Engineer: The target is an ectin-like protein from Pocilloporidae, possibly just one domain, and the binder is a 63-residue minibinder. How does it sit?

Target: MLTPVLVLSLAFFFCDAAQGRVGFPLRRFPSEDKLQIRKRSSVDESACLEAHNAKRDLHSASPLTWDGNLASKAQAWANHLASIGSMQHDPNADEGENLFVSYSSEPHWSSCQDAVEEWYAEIKDYDFNDPRFSSKTGHFTQVVWKATTKLGVAKATAHQGGFYVTYIVARYSPPGNYQGQFAENVSEN

Starting design: MRAVAELRDLIADFRRNGVDDPDEAHRRILAVIRRLARNGETPDEAEIRLRLTRPRRSPERRR

Modelled complex:
Amino acid sequence: MLTPVLVLSLAFFFCDAAQGRVGFPLRRFPSEDKLQIRKRSSVDESACLEAHNAKRDLHSASPLTWDGNLASKAQAWANHLASIGSMQHDPNADEGENLFVSYSSEPHWSSCQDAVEEWYAEIKDYDFNDPRFSSKTGHFTQVVWKATTKLGVAKATAHQGGFYVTYIVARYSPPGNYQGQFAENVSEN
Amino acid sequence: MRAVAELRDLIADFRRNGVDDPDEAHRRILAVIRRLARNGETPDEAEIRLRLTRPRRSPERRR
Repeated sequence: MLTPVLVLSLAFFFCDAAQGRVGFPLRRFPSEDKLQIRKRSSVDESACLEAHNAKRDLHSASPLTWDGNLASKAQAWANHLASIGSMQHDPNADEGENLFVSYSSEPHWSSCQDAVEEWYAEIKDYDFNDPRFSSKTGHFTQVVWKATTKLGVAKATAHQGGFYVTYIVARYSPPGNYQGQFAENVSEN
Repeated sequence: MRAVAELRDLIADFRRNGVDDPDEAHRRILAVIRRLARNGETPDEAEIRLRLTRPRRSPERRR
């Protein structure tokens, strides 16, 4: 029985004039396309955890563990944001939430690791002698929030107007960024 | 002006002034990108990144 992916609409009606394209499956074999899409549209759980936990280790925060329920909720929200072209927090989420959106004119979709580096870079603006929430530092503080123990991250991708657009949603439980709790949850070392 | 020029100006503005409202910035970027497509314009090589975090009010937990 043929795999359903071989019925993806490519090989025979896009006759490449003169090239004998029918002789070999294209480099765009349907199963290869699905593999590429899966890599682009899903988060590598191990790599994403390691990216978070490497930063947490620098700040005396215990490693996070992955939570499949948080990841499922993150996926639903990422899909929603991509479908409506919005960048908003989930008003019904009880978890901590970091959002990231990127646009690339090259065929590149951002990874969880890319988002973590962007969020963590806010450390340059955080004053450890005046610990508090700021919209300029709140991603960093959530990444390293000591009391947070669980992580779930998902992404959704779109291609619009020649741009590769990546939405990344990270969910954290227990949530961080509680006013009055920064000194005990965000360590410089 | 052309959408590609508007996108360059948006990117330069975000770099210079930061982004106070990421949702509005996202909507503005998408609108320009869609106009690029409608006009048949080719974008410059570019990458833009936005992020949004949420403040949390302390629950009414006092010591």

Analyst: All structures and binding outcomes here are computed, not measured. The binder's strand, I48 to L52, pairs with the target's strand at L99, V101 and Y103. Its second helix lies against target M87, Y103 and F163, while its R49 and R51 form salt bridges with target glutamates.

Engineer: What do the binder mutations L30Y, L50F and T53L do?

Analyst: That mutant scores below the start. Strand residue F50 pairs with target Y103 instead of V101, and loop residue L53 leaves target H89 and H139 for F100, E118 and W119. The strand seems to slip out of register.

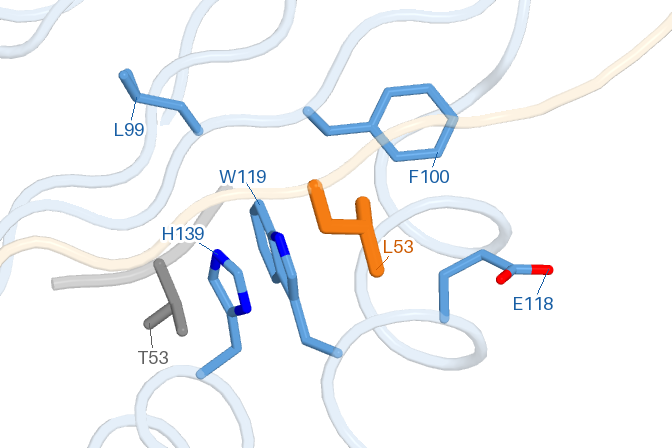
T53L near target F100, E118 and W119, with the old side chain gray, the new one orange and target residues blue. The close-ups each come from a single predicted structure, whose polar contacts are dashed; the text counts only contacts that most of the models share.

Engineer: And P22D, E45D and L50K?

Analyst: They score about level with the start, which remains the working design. The binder shifts, and K50 loses its backbone bond to target V101 but packs against it. Loop residue D45 gains a hydrogen bond to target S105, perhaps compensating.

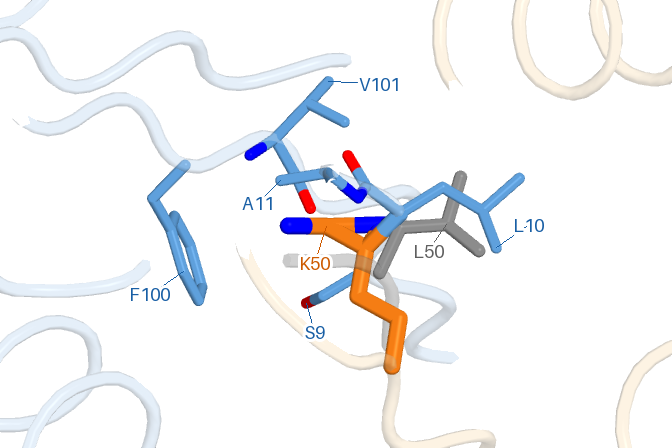
L50K near target L10 and V101.

Engineer: What about L30S, L50W and R51P?

Analyst: The mutant comes out behind in the prediction, with no reliable placement. Proline may disrupt the strand, and it cannot keep R51's salt bridges to target E118 and E122.

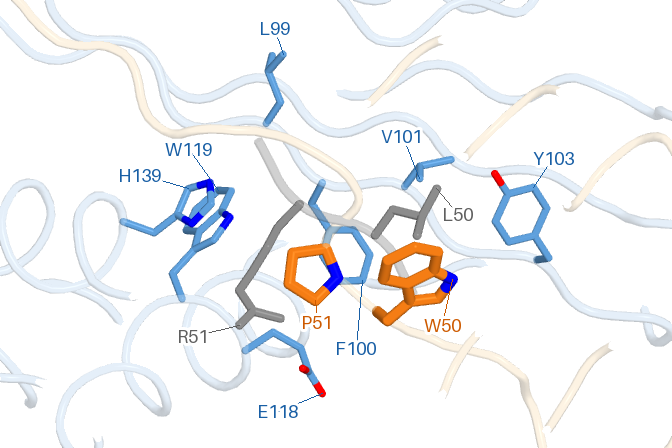
R51P and L50W near target V101, E118 and W119.

Engineer: L7H with L52F?

Analyst: Together they are expected to hurt, and the binding mode is uncertain. L7, on the first helix, originally touches target F163. L52 sits among target M87, H89 and L99, where a ring may be too bulky.

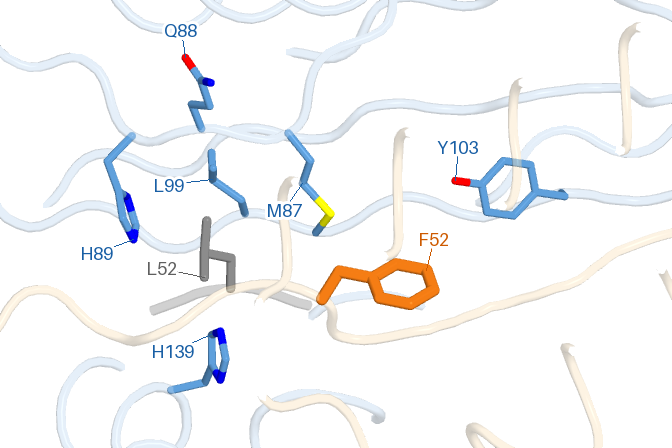
L52F overlaid on the earlier pose, near target M87, H89 and L99.

Engineer: How do E47F and R54Y fare?

Analyst: They score far below the working design, without a dependable pose. Tyrosine cannot reproduce loop residue R54's salt bridge to target E97. Strand residue E47 only grazes the target, so its part is unclear.

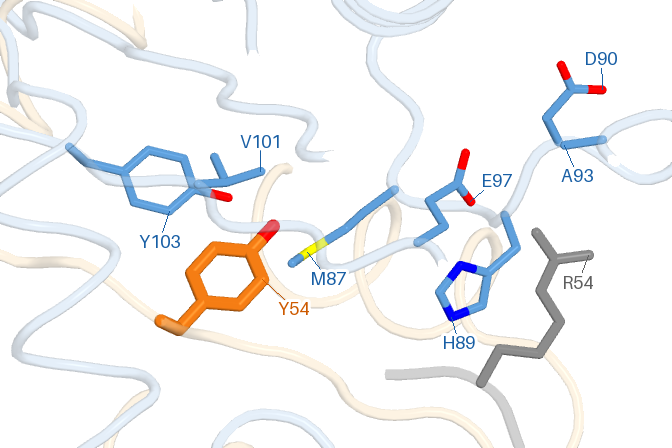
R54Y overlaid on the earlier pose, near target H89, D90 and E97.

Engineer: And L30A with R54K?

Analyst: The pair comes out behind in the prediction. Helix residue A30 loses leucine's contact with target G85. K54 keeps the charge but not the bonds to target D90 and E97, and the binder shifts.

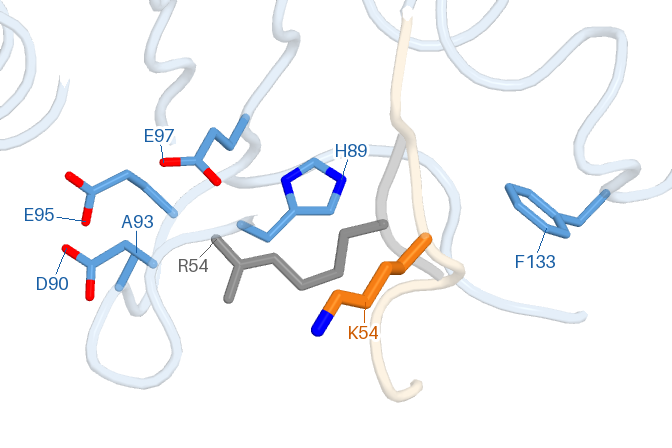
R54K near target H89, D90 and E97.

Engineer: What happens with H26Y, L30M and R56Y?

Analyst: This mutant scores below the working design and has no trustworthy pose. Helix residue H26 normally hydrogen-bonds to target Y103 and Y167, a fit tyrosine may not copy, though the other mutations could contribute.

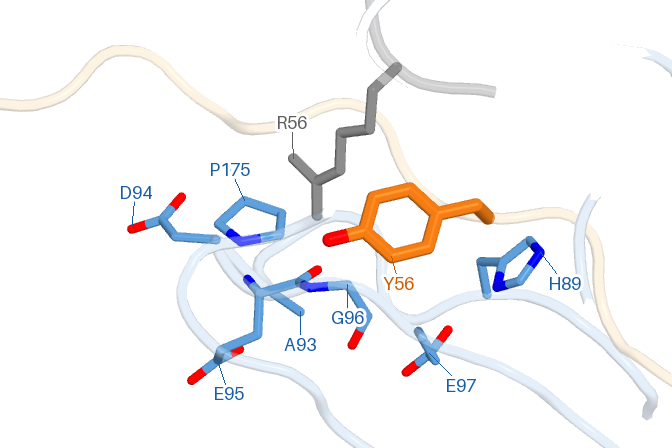
R56Y overlaid on the earlier pose, near target E95 and P175.

Engineer: D23Y and R54T?

Analyst: They score about the same as the working design and are not kept. Helix residue Y23 loses its bonds to target M87 and Q88, and T54 loses the salt bridge, so that bridge seems dispensable here. Binder R56 gains contacts with target H89 and A93, possibly offsetting this.

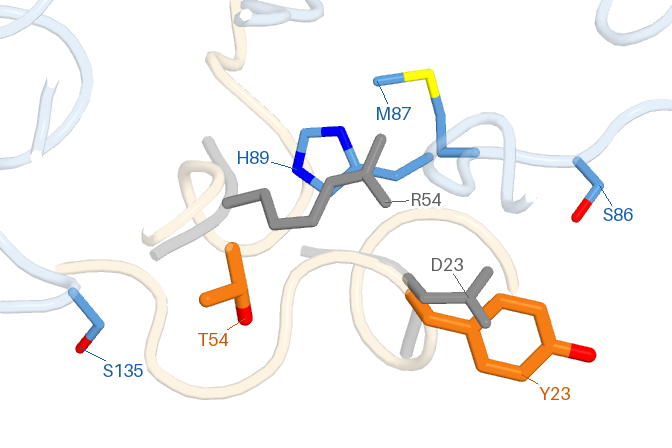
R54T and D23Y near target S86, M87 and H89.

Engineer: What of L30D and A46Y?

Analyst: They are expected to hurt, and the placement is unresolved. Aspartate puts a charge where leucine meets target G85, while tyrosine might disturb the loop's backbone bonds to target S105.

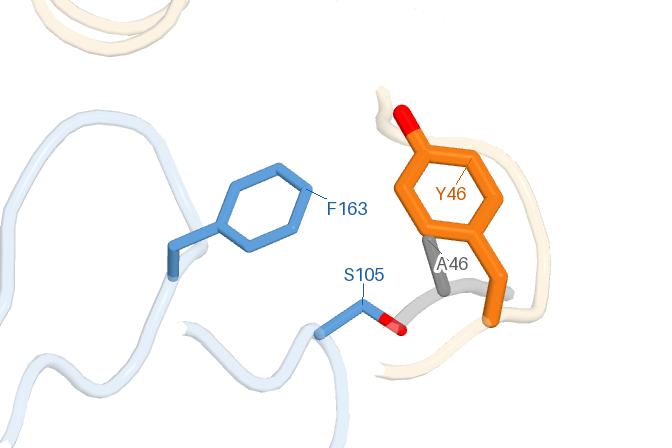
A46Y overlaid on the earlier pose, near target S105 and F163.

Engineer: L30F with E47I?

Analyst: That scores far below the working design, with no reliable pose. Both hydrophobic replacements of E47 accompany large drops, hinting that a polar residue suits the spot beside target H108 and S110, but neither is tested alone.

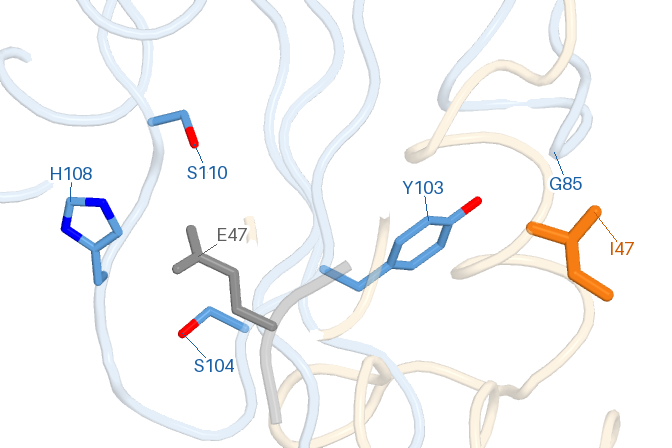
E47I overlaid on the earlier pose, near target H108 and S110.

Engineer: What do R51K, R56S and R62G do?

Analyst: The mutant comes out ahead in the prediction and becomes the working design. K51 keeps the salt bridge to target E122 and trades the one to E118 for a hydrogen bond to its backbone. In the tail, S56 gives up arginine's contacts and G62 has no steady partner. Binder T53 now touches target S135, but the gain has no clear single source.

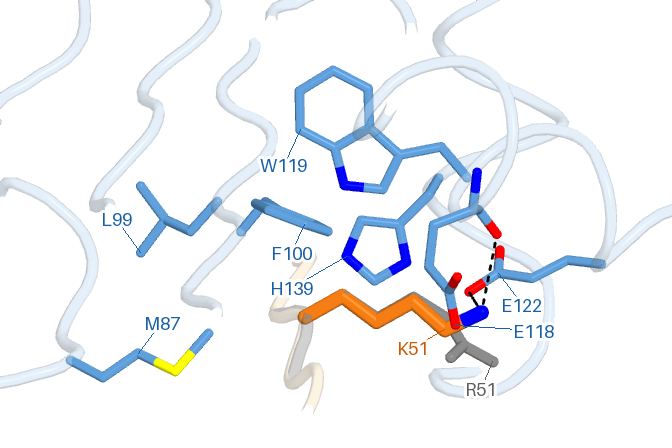
R51K near target E118, W119, E122 and H139.

Engineer: From there, I33V, L50M and R54K?

Analyst: They score below the new working design. The smaller V33 loses the helix's packing against target Y103 and F163. M50 pairs with target Y103 instead of V101, again suggesting a slipped strand.

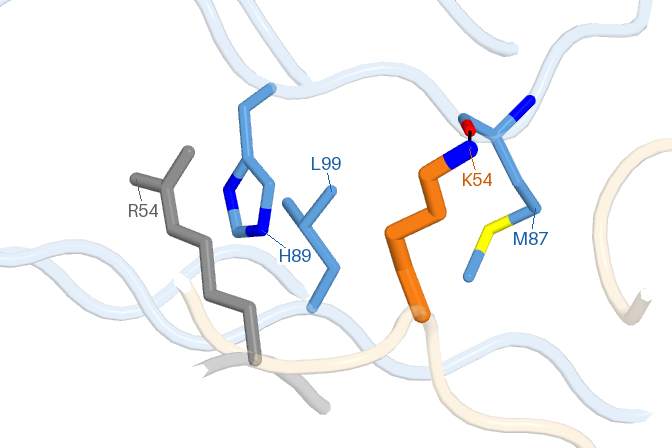
R54K near target M87, H89 and L99.

Engineer: How about D23N, A46S and L52E?

Analyst: These are expected to hurt. N23 and S46 keep their hydrogen bonds, though S46 loses touch with target F163. The binder shifts, and E52 lies against target A11, F12 and L99, plausibly poor company for a charge.

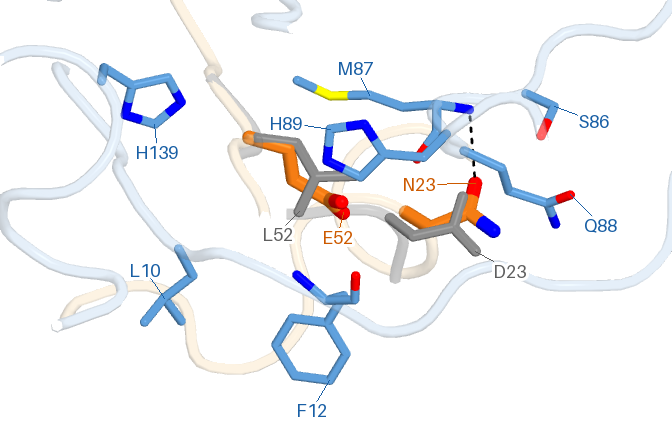
L52E and D23N near target F12, M87 and H89.

Engineer: A37P and E60F?

Analyst: The mutant comes out far behind in the prediction. Neither position has much contact before or after, so contacts don't explain it. Proline may distort the second helix.

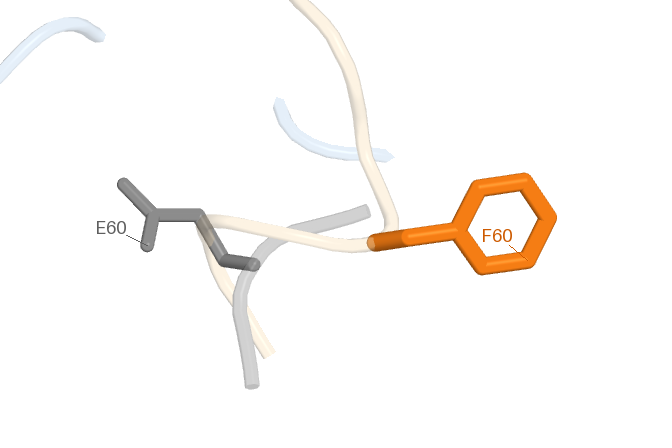
E60F, with no target residue close enough to be drawn.

Engineer: And F14L with L52N?

Analyst: This one scores above the working design and replaces it. N52 keeps the strand pairing with target L99 and adds hydrogen bonds to target H89 and the backbone of M87. A compact, neutral amide seems to suit that site. L14, on the first helix, has no steady target contact but could act indirectly.

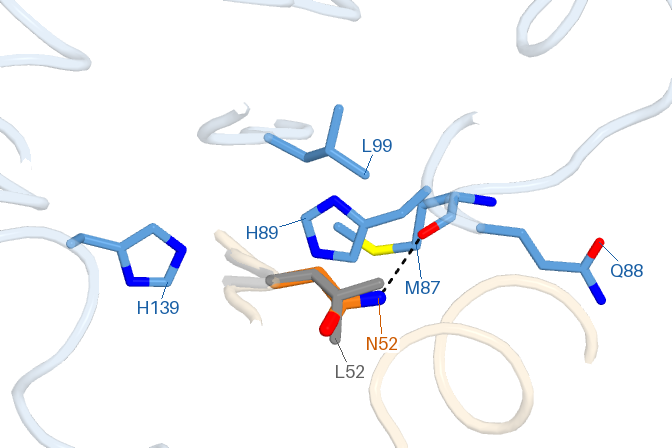
L52N near target M87, H89 and L99.

Engineer: What about L7F, R15L and H26R?

Analyst: They score far below the working design, and no pose is dependable. R15 hardly meets the target, but F7 changes a contact with target F163, and the long, charged R26 may not fit histidine's niche by target Y103 and Y167.

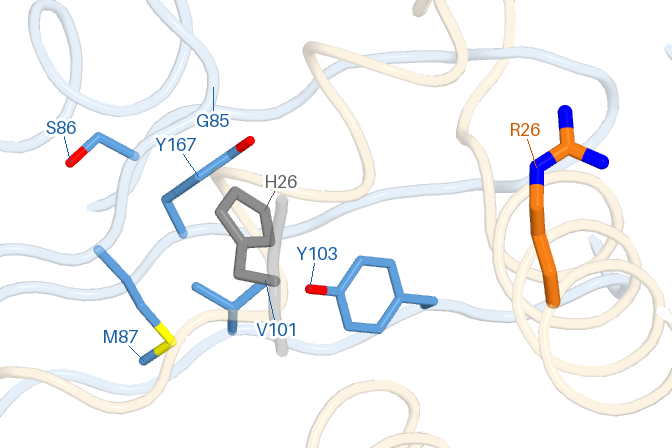
H26R overlaid on the earlier pose, near target M87, Y103 and Y167.

Engineer: P43W and D44V?

Analyst: The pair is expected to hurt. In the loop before the strand, W43 still touches target F163 and gains a backbone bond to S105, which V44 only brushes. However, binder A46 loses its bonds to that serine, perhaps a poor trade.

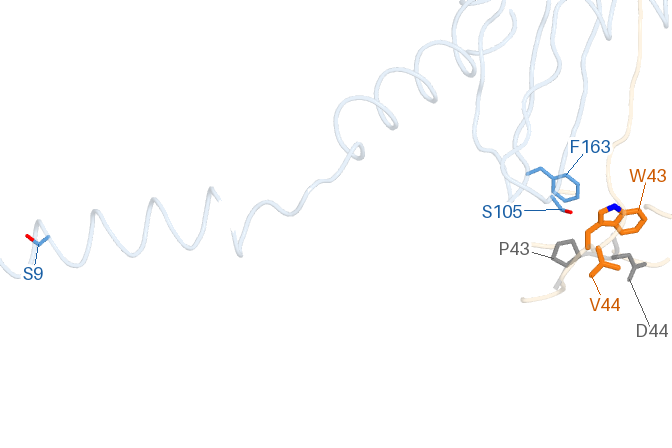
P43W and D44V near target S105 and F163.

Engineer: E45P and A46M?

Analyst: They come out ahead in the prediction and are kept. P45 packs against target E106, where glutamate had placed like charges together. M46 keeps the backbone bonds to target S105 and packs against F163. Less repulsion and more packing could both contribute.

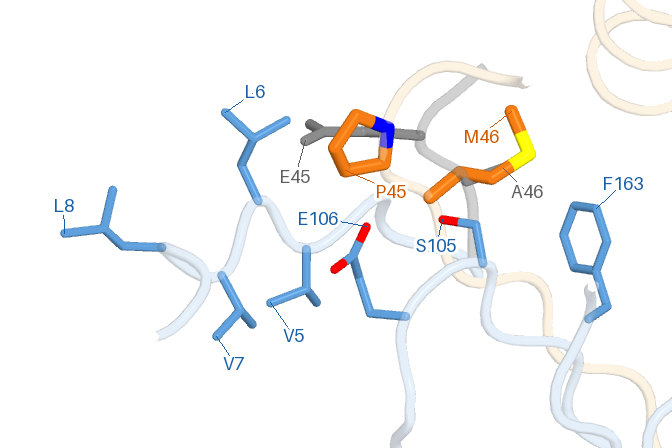
A46M and E45P near target S105, E106 and F163.

Engineer: Which design is best overall?

Analyst: This one, carrying F14L, E45P, A46M, R51K, L52N, R56S and R62G. It scores far above the start, with a confidently predicted interface.

Final design: MRAVAELRDLIADLRRNGVDDPDEAHRRILAVIRRLARNGETPDPMEIRLKNTRPSRSPERGR

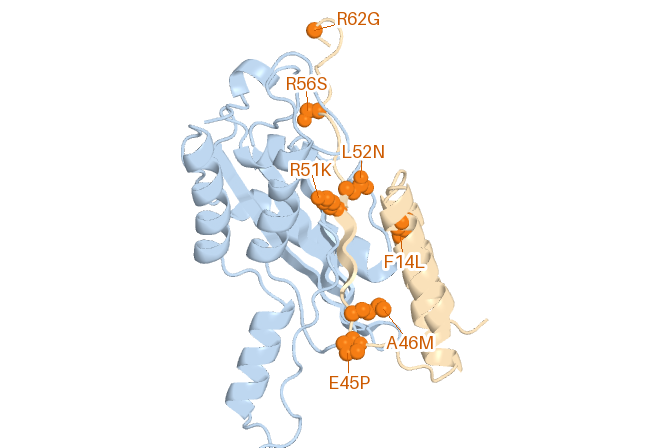
The final complex, with the target pale blue, the binder pale orange and side chains that differ from the start as orange spheres.

Engineer: So what does this target want from a binder?

Analyst: The predictions favor a strand held in register, with binder positions 46, 48, 50 and 52 bonded to target S105, Y103, V101 and L99. They favor positive side chains at 49 and 51 facing target E118 and E122, a small neutral amide at 52, and an uncharged residue at 45 beside target E106. On the helix, they favor histidine at 26 between the target's tyrosines and aliphatic residues at 30 and 33, with L7, P43 and M46 helping cover target F163.

They lean against aromatics at 50 or 52, an acid at 52, hydrophobic residues at 47, proline within the helix or strand, and replacing H26 or L30. Every mutant combines mutations, so each single-position preference remains an inference.